# Antibody Fv replacements against the chaperone NapD

Target, the bacterial chaperone NapD: MDISGLIIDTQEGAMDRVAAAVAALDGVEILRTVEPSRLLALVEADGIDPSMQLTEQIWAIPGVAAINLTCHYHDVEGDDDRRAGGAASLVDRIAPGRR

Starting Fv, with each chain numbered sequentially: VH: QVQLVQSGAEVKKPGSSVKVSCKASGGSITYEVIGWVRQAPGQGLEWVGSVIPFFDIANYARKFQGRVTITADKSSNIAYMELTSLRFEDTAVYYCARVQVTKDSGGRYKKSAAMDVWGQGTTVTVSS VL: QSALTQPPSASGSPGQSVTISCTGTYNDVRLLKYVSWYQQHAGKVPKLMIFEVSKRPSGVPDRFSGSKSGNTASLTVSGLQAEDEADYYCSSLGKTKSDQVFGGGTKLTVL

Computed backbone of the complex, before any changes:
């Protein structure tokens, strides 16, 4: 399981359309918008390849100007005790209002 | 104002296929989520699946996986649902609907599960 | 079987209030996060009455209200009128936000 925090910068006037398209994707949640043209998003995917595919799909949306990774968490297979705790801690760091 | 108009009623034999269309007017479906819901006679609503036309991504309820294909043609503004290997229990009214993406007061955009615009329904009857 | 359970019927007299429940069949904090309610008159298409637990679309009277407590969502119809006689369905997200589940429906009768 991969969890990534993204900052998505949009062209002026494109934020609402880009936000709607991004929010429709499975594994992507917009945590907040920063007017006039910035989105903070959380990407959760089952591995690095699906995570990269989601990021590529976000890049394809007309009006996306930049995507910056703020953090990345990759869960270690075969260690169930650390997986849940690590994912929760990452979410608290990138989206503290989310709990 | 988006409106959804569906293709007409179909009568099909068991083992055949049906393809229902859902044409949008008053707005583009390109960045929307189009869902499909069915209702057998005297029964409740049942989720079939959805498509996001811009990404060409479809998702299907587990019950229909392997028998349903949901697509969209962005240029004609039409979504399609095709169901194959028809059985008598597939007799139902099939609806398309737009799935809401909403912005809350905190600036969050979310897919809320809600379907705010519905097509008129397409009756599919599977009969020998 | 659906992940959401509704009573098969409910009834009330004109002017009274009726509450229809929608209970998750398993405890998952995500199951009832985005509950919607639909009204369907016989032979008609469903109409969205409530979304996101408690929000009303434009044009839906405020006598329709939604709430949630624990593992149960509720639709309350106050000031019951004859035209409120219909089937009512709850829905929510399934395991992913591209998946949905419906309750079995409740037939509301106005006495």
């Amino acid at each position: 399981m991969d969890i990534s925090g993204l900052i998505i910068d949009t062209q002026e006037g494109a934020m609402d359309r880009v936000a709607a398209a991004v929010a429709a994707l499975d594994g992507v949640e917009i945590l907040r918008t920063v007017e006039p043209s910035r989105l903070l998003a959380l990407v959760e995917a089952d591995g690095i390849d699906p995570s990269m595919q989601l990021t590529e799909q976000i890049w394809a949306i007309p009006g996306v100007a930049a995507i910056n990774l703020t953090c990345h968490y990759h869960d270690v297979e075969g260690d169930d005790d650390r997986r849940a705790g690590g994912a929760a801690s990452l979410v608290d760091r990138i989206a503290p209002g989310r709990r | 104002q988006v409106q959804l108009v569906q293709s007409g009623a179909e009568v099909k034999k068991p083992g055949s296929s049906v393809k229902v269309s859902c044409k949008a007017s008053g707005g583009s479906i390109t960045y929307e989520v189009i869902g499909w819901v069915r209702q057998a006679p005297g029964q409740g609503l049942e989720w079939v699946g959805s498509v996001i036309p811009f990404f060409d991504i479809a998702n299907y309820a587990r019950k229909f996986q392997g028998r349903v294909t949901i697509t969209a043609d962005k240029s004609s503004n039409i979504a399609y649902m095709e169901l194959t290997s028809l059985r008598f229990e597939d007799t139902a009214v099939y609806y398309c609907a737009r799935v809401q993406v909403t912005k809350d007061s905190g600036g969050r955009y979310k897919k809320s599960a809600a379907m705010d615009v519905w097509g008129q329904g397409t009756t599919v009857t599977v009969s020998s | 079987q659906s992940a959401l359970t509704q009573p098969p019927s409910a009834s009330g007299s004109p002017g009274q209030s009726v509450t229809i429940s929608c209970t998750g069949t398993y405890n998952d904090v995500r199951l009832l996060k985005y509950v919607s309610w639909y009204q369907q008159h016989a032979g008609k298409v469903p109409k969205l009455m409530i979304f996101e637990v408690s929000k009303r679309p434009s044009g839906v009277p405020d006598r329709f209200s939604g709430s949630k407590s624990g593992n149960t969502a509720s639709l309350t119809v106050s000031g019951l009128q004859a035209e409120d006689e219909a089937d009512y369905y709850c829905s929510s997200l399934g395991k992913t936000k591209s998946d949905q589940v419906f309750g079995g429906g409740t037939k509301l009768t106005v006495l």

All structures and effects described here were predicted by a structural model and, though plausible, have not been verified by measurement.

## Light-chain K to F at position 97

Light-chain K97, in CDR-L3, hydrogen-bonded to the backbone of target A23, L25 and V28 and lay against D26. With F in its place, predicted binding was weaker. The mutant could not be placed reliably, but a ring cannot donate those hydrogen bonds, which may explain the loss.

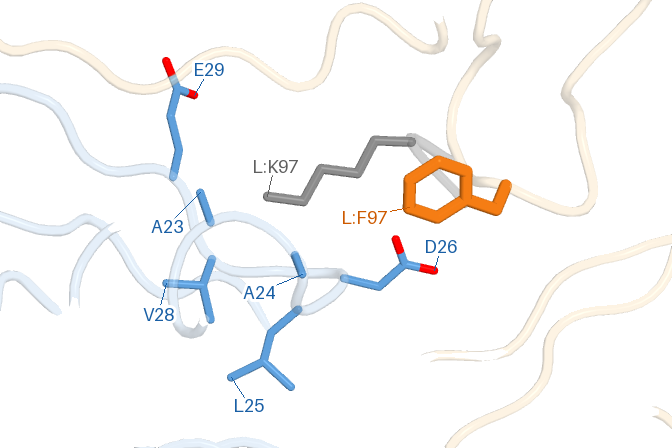
Light-chain K (gray) to F (orange) at position 97, overlaid on the earlier pose, with target A23, L25, D26 and V28 in blue. Each close-up shows one of several predicted models, with close polar atoms joined by dashes; the description keeps to bonds found in a majority of the models.

## Light-chain K to I at position 97

The same backbone-binding K97 was replaced with I. Predicted affinity fell, again without a dependable pose. Neither hydrophobic side chain appeared to suit this polar site, and the starting Fv remained the working design.

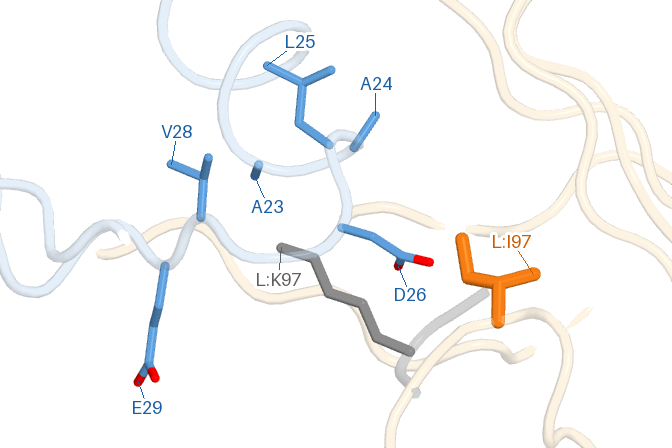
Light-chain K to I at position 97, overlaid on the earlier pose beside target A23, L25 and V28.

## Heavy-chain F to L at position 54 and K to H at position 110

F54, in CDR-H2, rested on target A60, I61 and P62, while K110, in CDR-H3, grazed target A23. The mutant came out ahead in the prediction and became the working design. L54 kept only the I61 contact, and H110 stayed marginal. These contacts did not explain the gain, and neither replacement was tested alone.

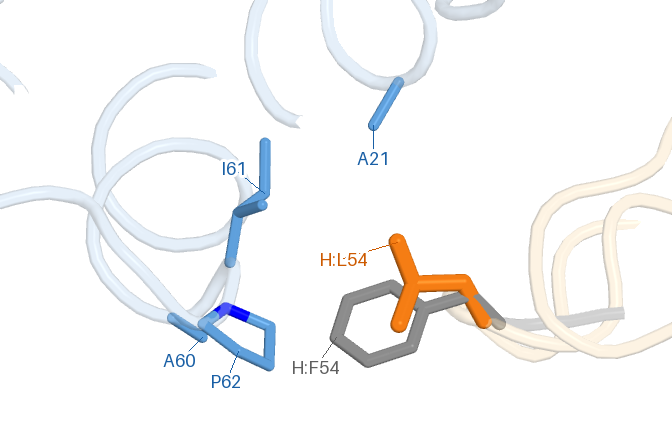
Heavy-chain F to L at position 54, with target A60, I61 and P62.

## Heavy-chain R to K at position 108

R108, in CDR-H3, leaned on the target strand at L31. Replacing it with K left predicted binding about the same, so R stayed. K108 kept that contact and added a salt bridge to target E29, whose benefit may have been offset by the cost of shedding water.

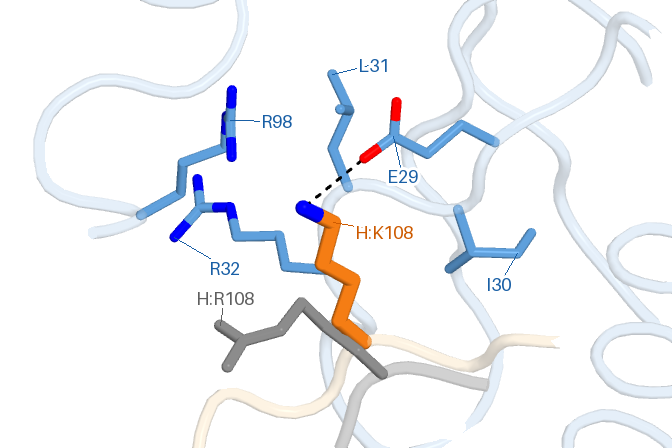
Heavy-chain R to K at position 108, near target E29 and L31.

## Heavy-chain F to V at position 55 and I to E at position 57

F55 covered target A21, L25, Q57 and I61, and heavy-chain I57 skimmed target L25 and Q57. Predicted affinity fell sharply, and the pair was dropped. No reliable pose emerged. V may have been too short for this largely nonpolar patch, or the charge of E unwelcome beside it.

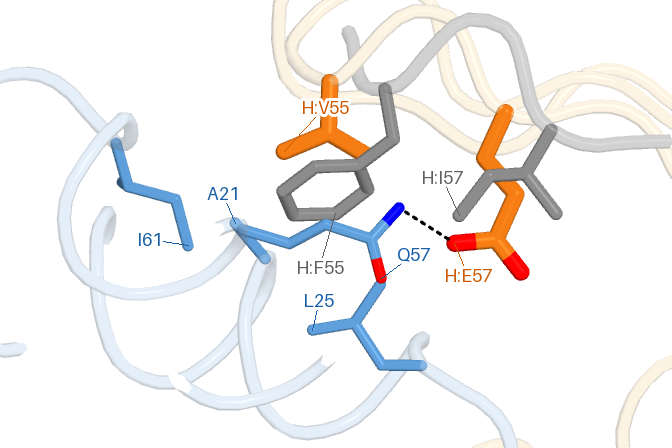
Heavy-chain F to V at position 55 and I to E at position 57, with target A21, L25, Q57 and I61.

## Heavy-chain F to K at position 55 and R to M at position 108

This mutant altered both F55, on that same patch, and R108, against target L31. It was far inferior by the score and was discarded. Its pose was uncertain. Burying a charge at position 55 was a plausible cause, though M108 could have contributed.

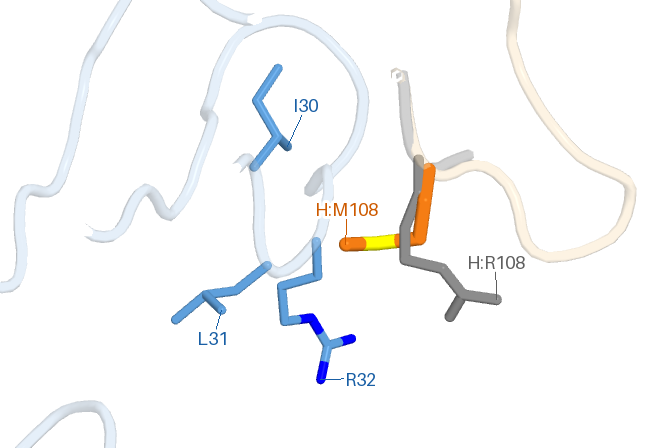
Heavy-chain R to M at position 108, beside target I30, L31 and R32.

## Heavy-chain F to L at position 55

F55, spanning target A21, L25, Q57 and I61, was next replaced alone. L was predicted to destabilize the complex, so F stayed. L55 held only L25, although heavy-chain L54 and I57 picked up target P62 and Q57, respectively. In this setting, the smaller side chain apparently covered too little of the patch.

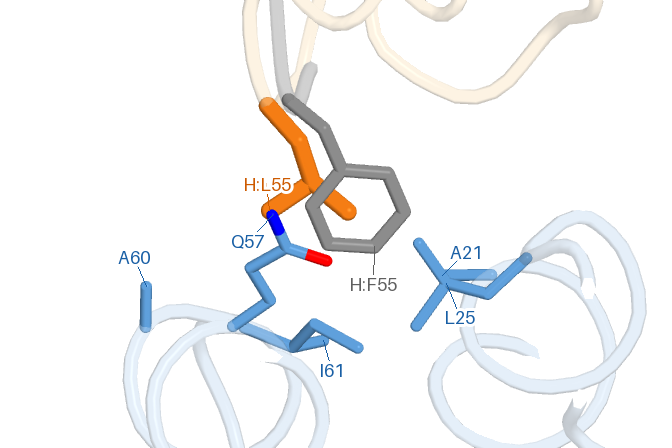
Heavy-chain F to L at position 55, among target A21, L25, Q57 and I61.

## Heavy-chain K to R at position 111

K111, in CDR-H3, touched target A24 at the end of a helix and hydrogen-bonded to its backbone. Predicted affinity rose with R, which entered the working design. The contacts were unchanged and offered no explanation, though the broader guanidinium group may have bonded with better geometry.

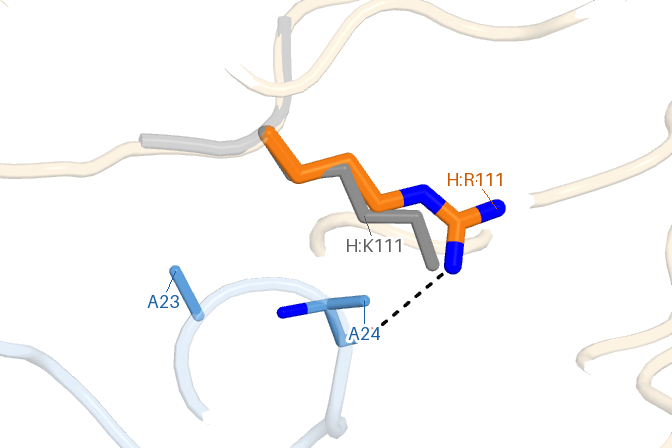
Heavy-chain K to R at position 111, with target A23 and A24.

## Light-chain K to R at position 97

K97 still bonded to the backbone of target A23, L25 and V28. With R, predicted binding was much weaker, and K was retained. R97 kept only the V28 bond of those three, adding a main-chain bond to target D26 and a salt bridge to E29. Heavy-chain R108 and R111 and light-chain S98 each lost a contact, suggesting that the bulkier tip disturbed both loops.

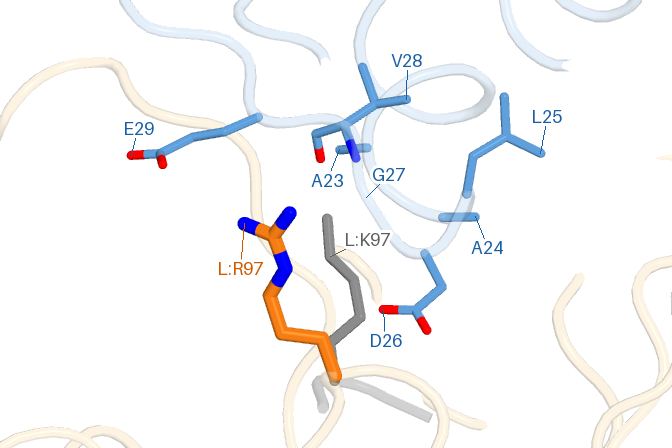
Light-chain K to R at position 97, near target D26, V28 and E29.

## Heavy-chain G to S at position 107 and light-chain S to L at position 98

G107 brushed target R32 and T33, while S98 hydrogen-bonded to target D26 through both backbone and side chain. The pair came out far behind in the prediction and was set aside. S107 remained peripheral, L98 found no lasting contact, and heavy-chain R111 lost its bond to target A24. Losing the D26 bonds probably hurt, although the replacements were not separated.

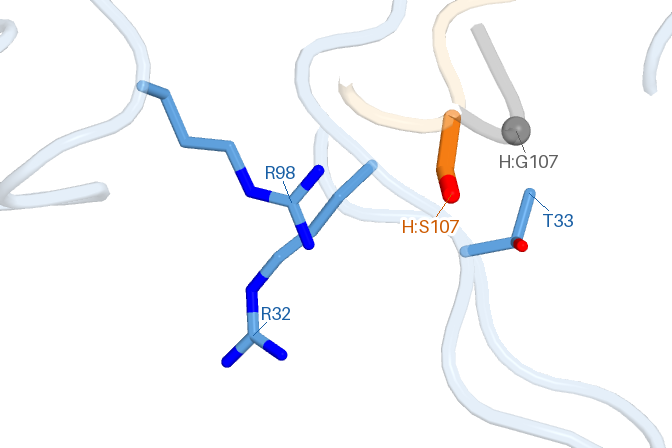
Heavy-chain G to S at position 107, beside target R32 and T33.

## Heavy-chain R to G at position 108 and light-chain S to G at position 98

R108 lay on target L31 and bonded to its backbone, and S98 held target D26. Together the replacements were predicted to stabilize the complex, and both were carried forward. G108 only skirted the target, while G98 preserved the backbone bond to D26. Some contacts elsewhere disappeared, but heavy-chain Y31 gained target A21, and heavy-chain V33 and V101 gained A24. Trimming the loops may have let the Fv settle against the helix.

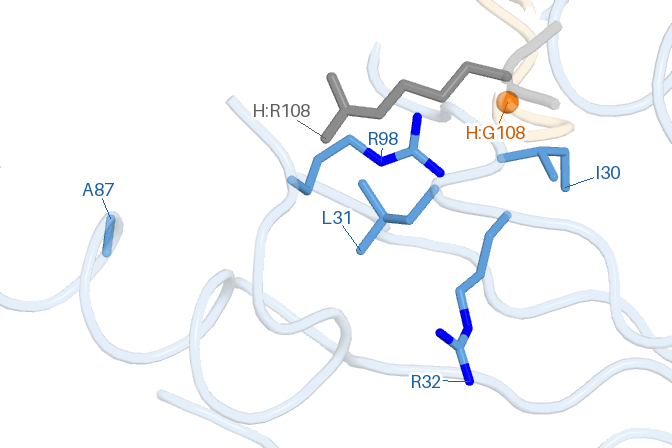
Heavy-chain R to G at position 108, with target I30, L31, R32 and R98.

## Heavy-chain G to K at position 108 and light-chain D to Y at position 99

G108 sat lightly along target I30 to R32, and D99 had no consistent target partner. Predicted affinity dropped steeply, and neither replacement was kept. K108 reached target L31, Y99 stayed unengaged, and heavy-chain G107 lost a backbone bond to target T33. Either replacement could have altered the shape of its loop.

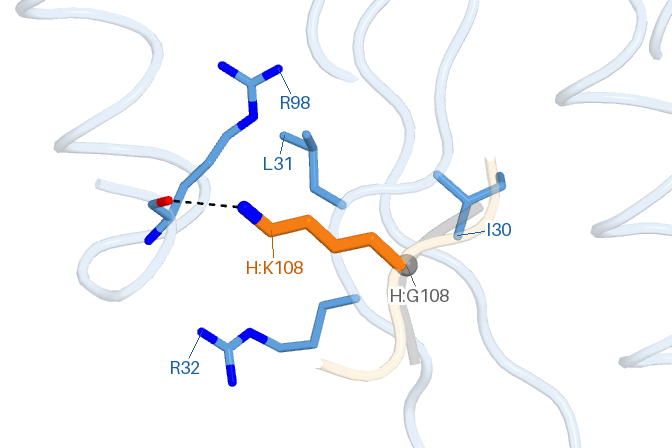
Heavy-chain G to K at position 108, near target I30, L31 and R32.

## Heavy-chain V to F at position 101 and light-chain G to R at position 98

V101 fitted against target A20 and A24, and the G98 backbone bonded to target D26. Far inferior by the score, this mutant was dropped. F101 met target A19, A20 and A23, while light-chain R98 scarcely reached D26. Light-chain K97 regained its original backbone bonds, but light-chain R30 lost a salt bridge to D26 and heavy-chain R111 its bond to A24. Crowding by one or both larger residues seemed likely.

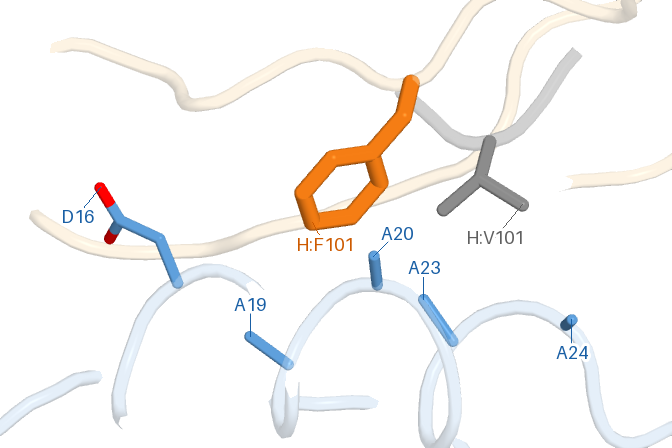
Heavy-chain V to F at position 101, with target A19, A20, A23 and A24.

## Heavy-chain D to Y at position 104 and light-chain R to L at position 30

Both original residues formed salt bridges, D104 with target R98 and R30 with target D26. Replacing them was predicted to destabilize the complex greatly, so both stayed. Neither new side chain held the target, and heavy-chain G107 and light-chain G98 lost backbone bonds. A new bridge from heavy-chain R111 to D26 apparently could not compensate.

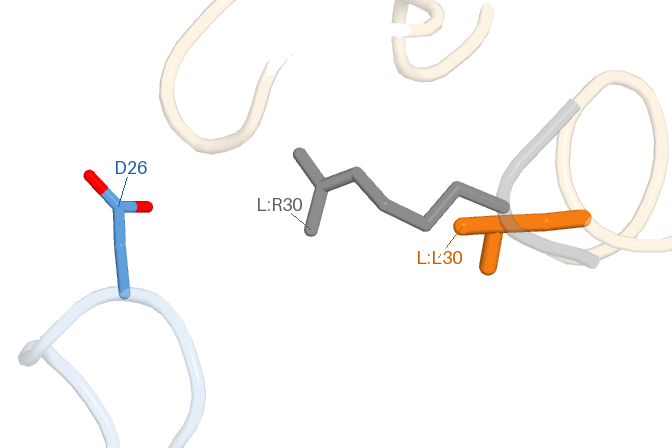
Light-chain R to L at position 30, beside target D26.

## Heavy-chain F to W at position 55 and light-chain K to R at position 97

F55 occupied its usual patch, while K97 now lay along target D26 and G27 and bonded to the E44 backbone. Predicted binding was weaker, leaving the working design unchanged. W55 bonded to the backbone of target Q57 but gave up A21, and R97 touched target D26 and L54 without the E44 bond. Either lost contact could have mattered.

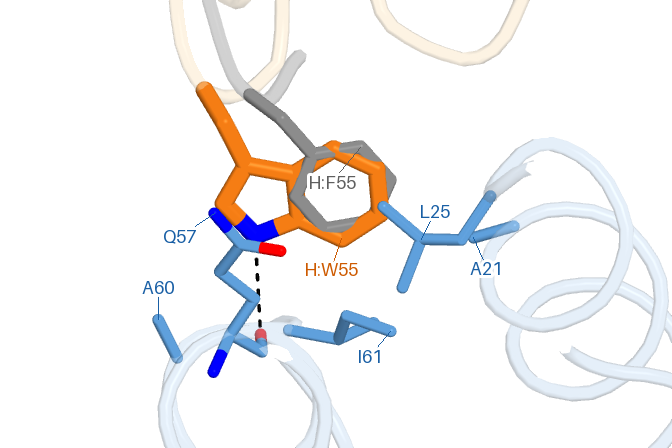
Heavy-chain F to W at position 55, among target A21, L25, Q57 and I61.

## Heavy-chain Y to I at position 31 and G to R at position 107

Y31, in CDR-H1, rested on target R17 and A21, and G107 paired backbone to backbone with target T33. The mutant fell far behind in the prediction and was discarded. I31 kept only A21. R107 retained the T33 bond but pressed against target R32, so charge repulsion may have compounded the reduced packing.

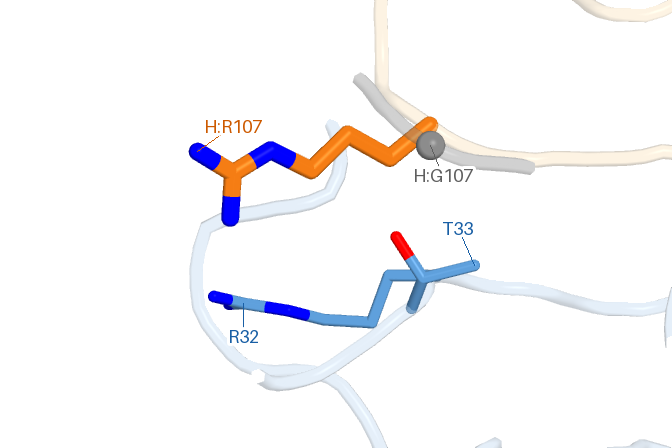
Heavy-chain G to R at position 107, with target R32 and T33.

## Heavy-chain F to L at position 55, revisited

F55 still contacted target A21, L25, Q57 and I61, but the working design now carried heavy-chain G108 and R111 and light-chain G98. Here L was superior by the score and was adopted. L55 reached target A60 and I61 as well as L25, and heavy-chain I52, L54 and I57 added contacts, though G107 lost its bond to target T33. The intervening replacements may have shifted the Fv enough for L to fit.

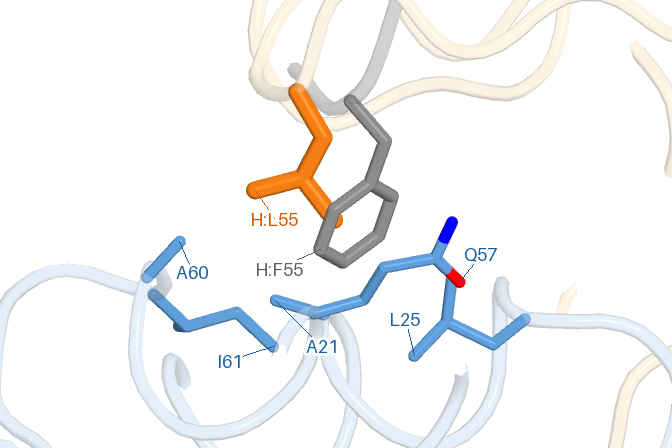
Heavy-chain F to L at position 55, near target L25, A60 and I61.

## Heavy-chain V to L at position 101 and light-chain R to S at position 30

V101 touched target A20 and A24, and R30 bridged to target D26. Predicted binding became much weaker, and the pair was rejected. L101 kept only A24, S30 made no stable contact, and heavy-chain Y109 lost its hydrogen bond to target D16. The missing charge, a poorer fit on the helix, or both were likely responsible.

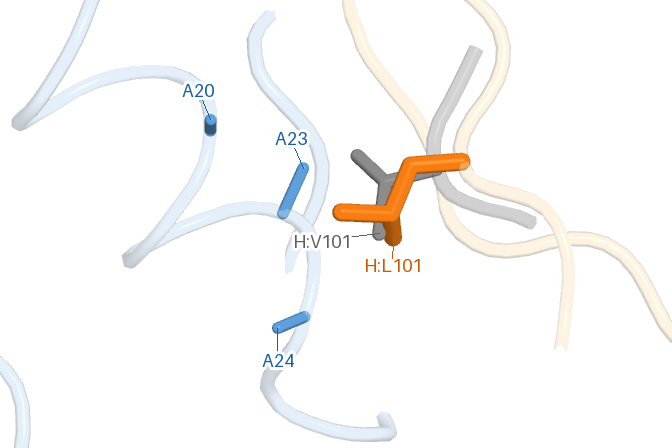
Heavy-chain V to L at position 101, with target A20, A23 and A24.

## The resulting design and what NapD favored

Best design overall: VH: QVQLVQSGAEVKKPGSSVKVSCKASGGSITYEVIGWVRQAPGQGLEWVGSVIPLLDIANYARKFQGRVTITADKSSNIAYMELTSLRFEDTAVYYCARVQVTKDSGGGYHRSAAMDVWGQGTTVTVSS VL: QSALTQPPSASGSPGQSVTISCTGTYNDVRLLKYVSWYQQHAGKVPKLMIFEVSKRPSGVPDRFSGSKSGNTASLTVSGLQAEDEADYYCSSLGKTKGDQVFGGGTKLTVL

It carried heavy-chain L54, L55, G108, H110 and R111 and light-chain G98. Its predicted binding was far stronger than that of the starting Fv, and its interface was modelled with confidence.

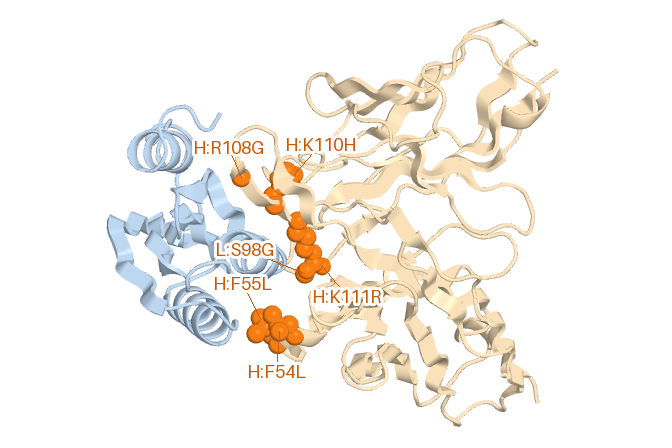
The whole final complex, with NapD pale blue, the Fv pale orange and side chains that differ from the start as orange spheres.

The predictions favored hydrophobic side chains at heavy-chain positions 52, 54 and 55, over target A24, L25, A60, I61 and P62. Position 55 suited F or L depending on its surroundings, so a replacement can merit retesting after other changes. Along the target's D16 to A24 helix, the preferred heavy chain had aromatic Y31, compact V101 and backbone-binding R111. Heavy-chain Y109, never replaced, hydrogen-bonded to both target D16 and the I30 backbone.

Around acidic target D26 and E29, the predictions favored basic and polar light-chain partners: R30 for D26, K33 and Y34 for E29, and K at position 97, where F, I and R each lowered predicted affinity. Glycines at heavy-chain 108 and light-chain 98 helped as a pair.

Mutants with two replacements argued, less directly, against charge at heavy-chain 55 or 57, bulk at heavy-chain 101 or 107 or light-chain 98, positive charge beside target R32, and removing the salt bridges of light-chain R30 and heavy-chain D104. Overall, the predictions favored a close fit on the helix and an intact hold on D26 over simply adding salt bridges.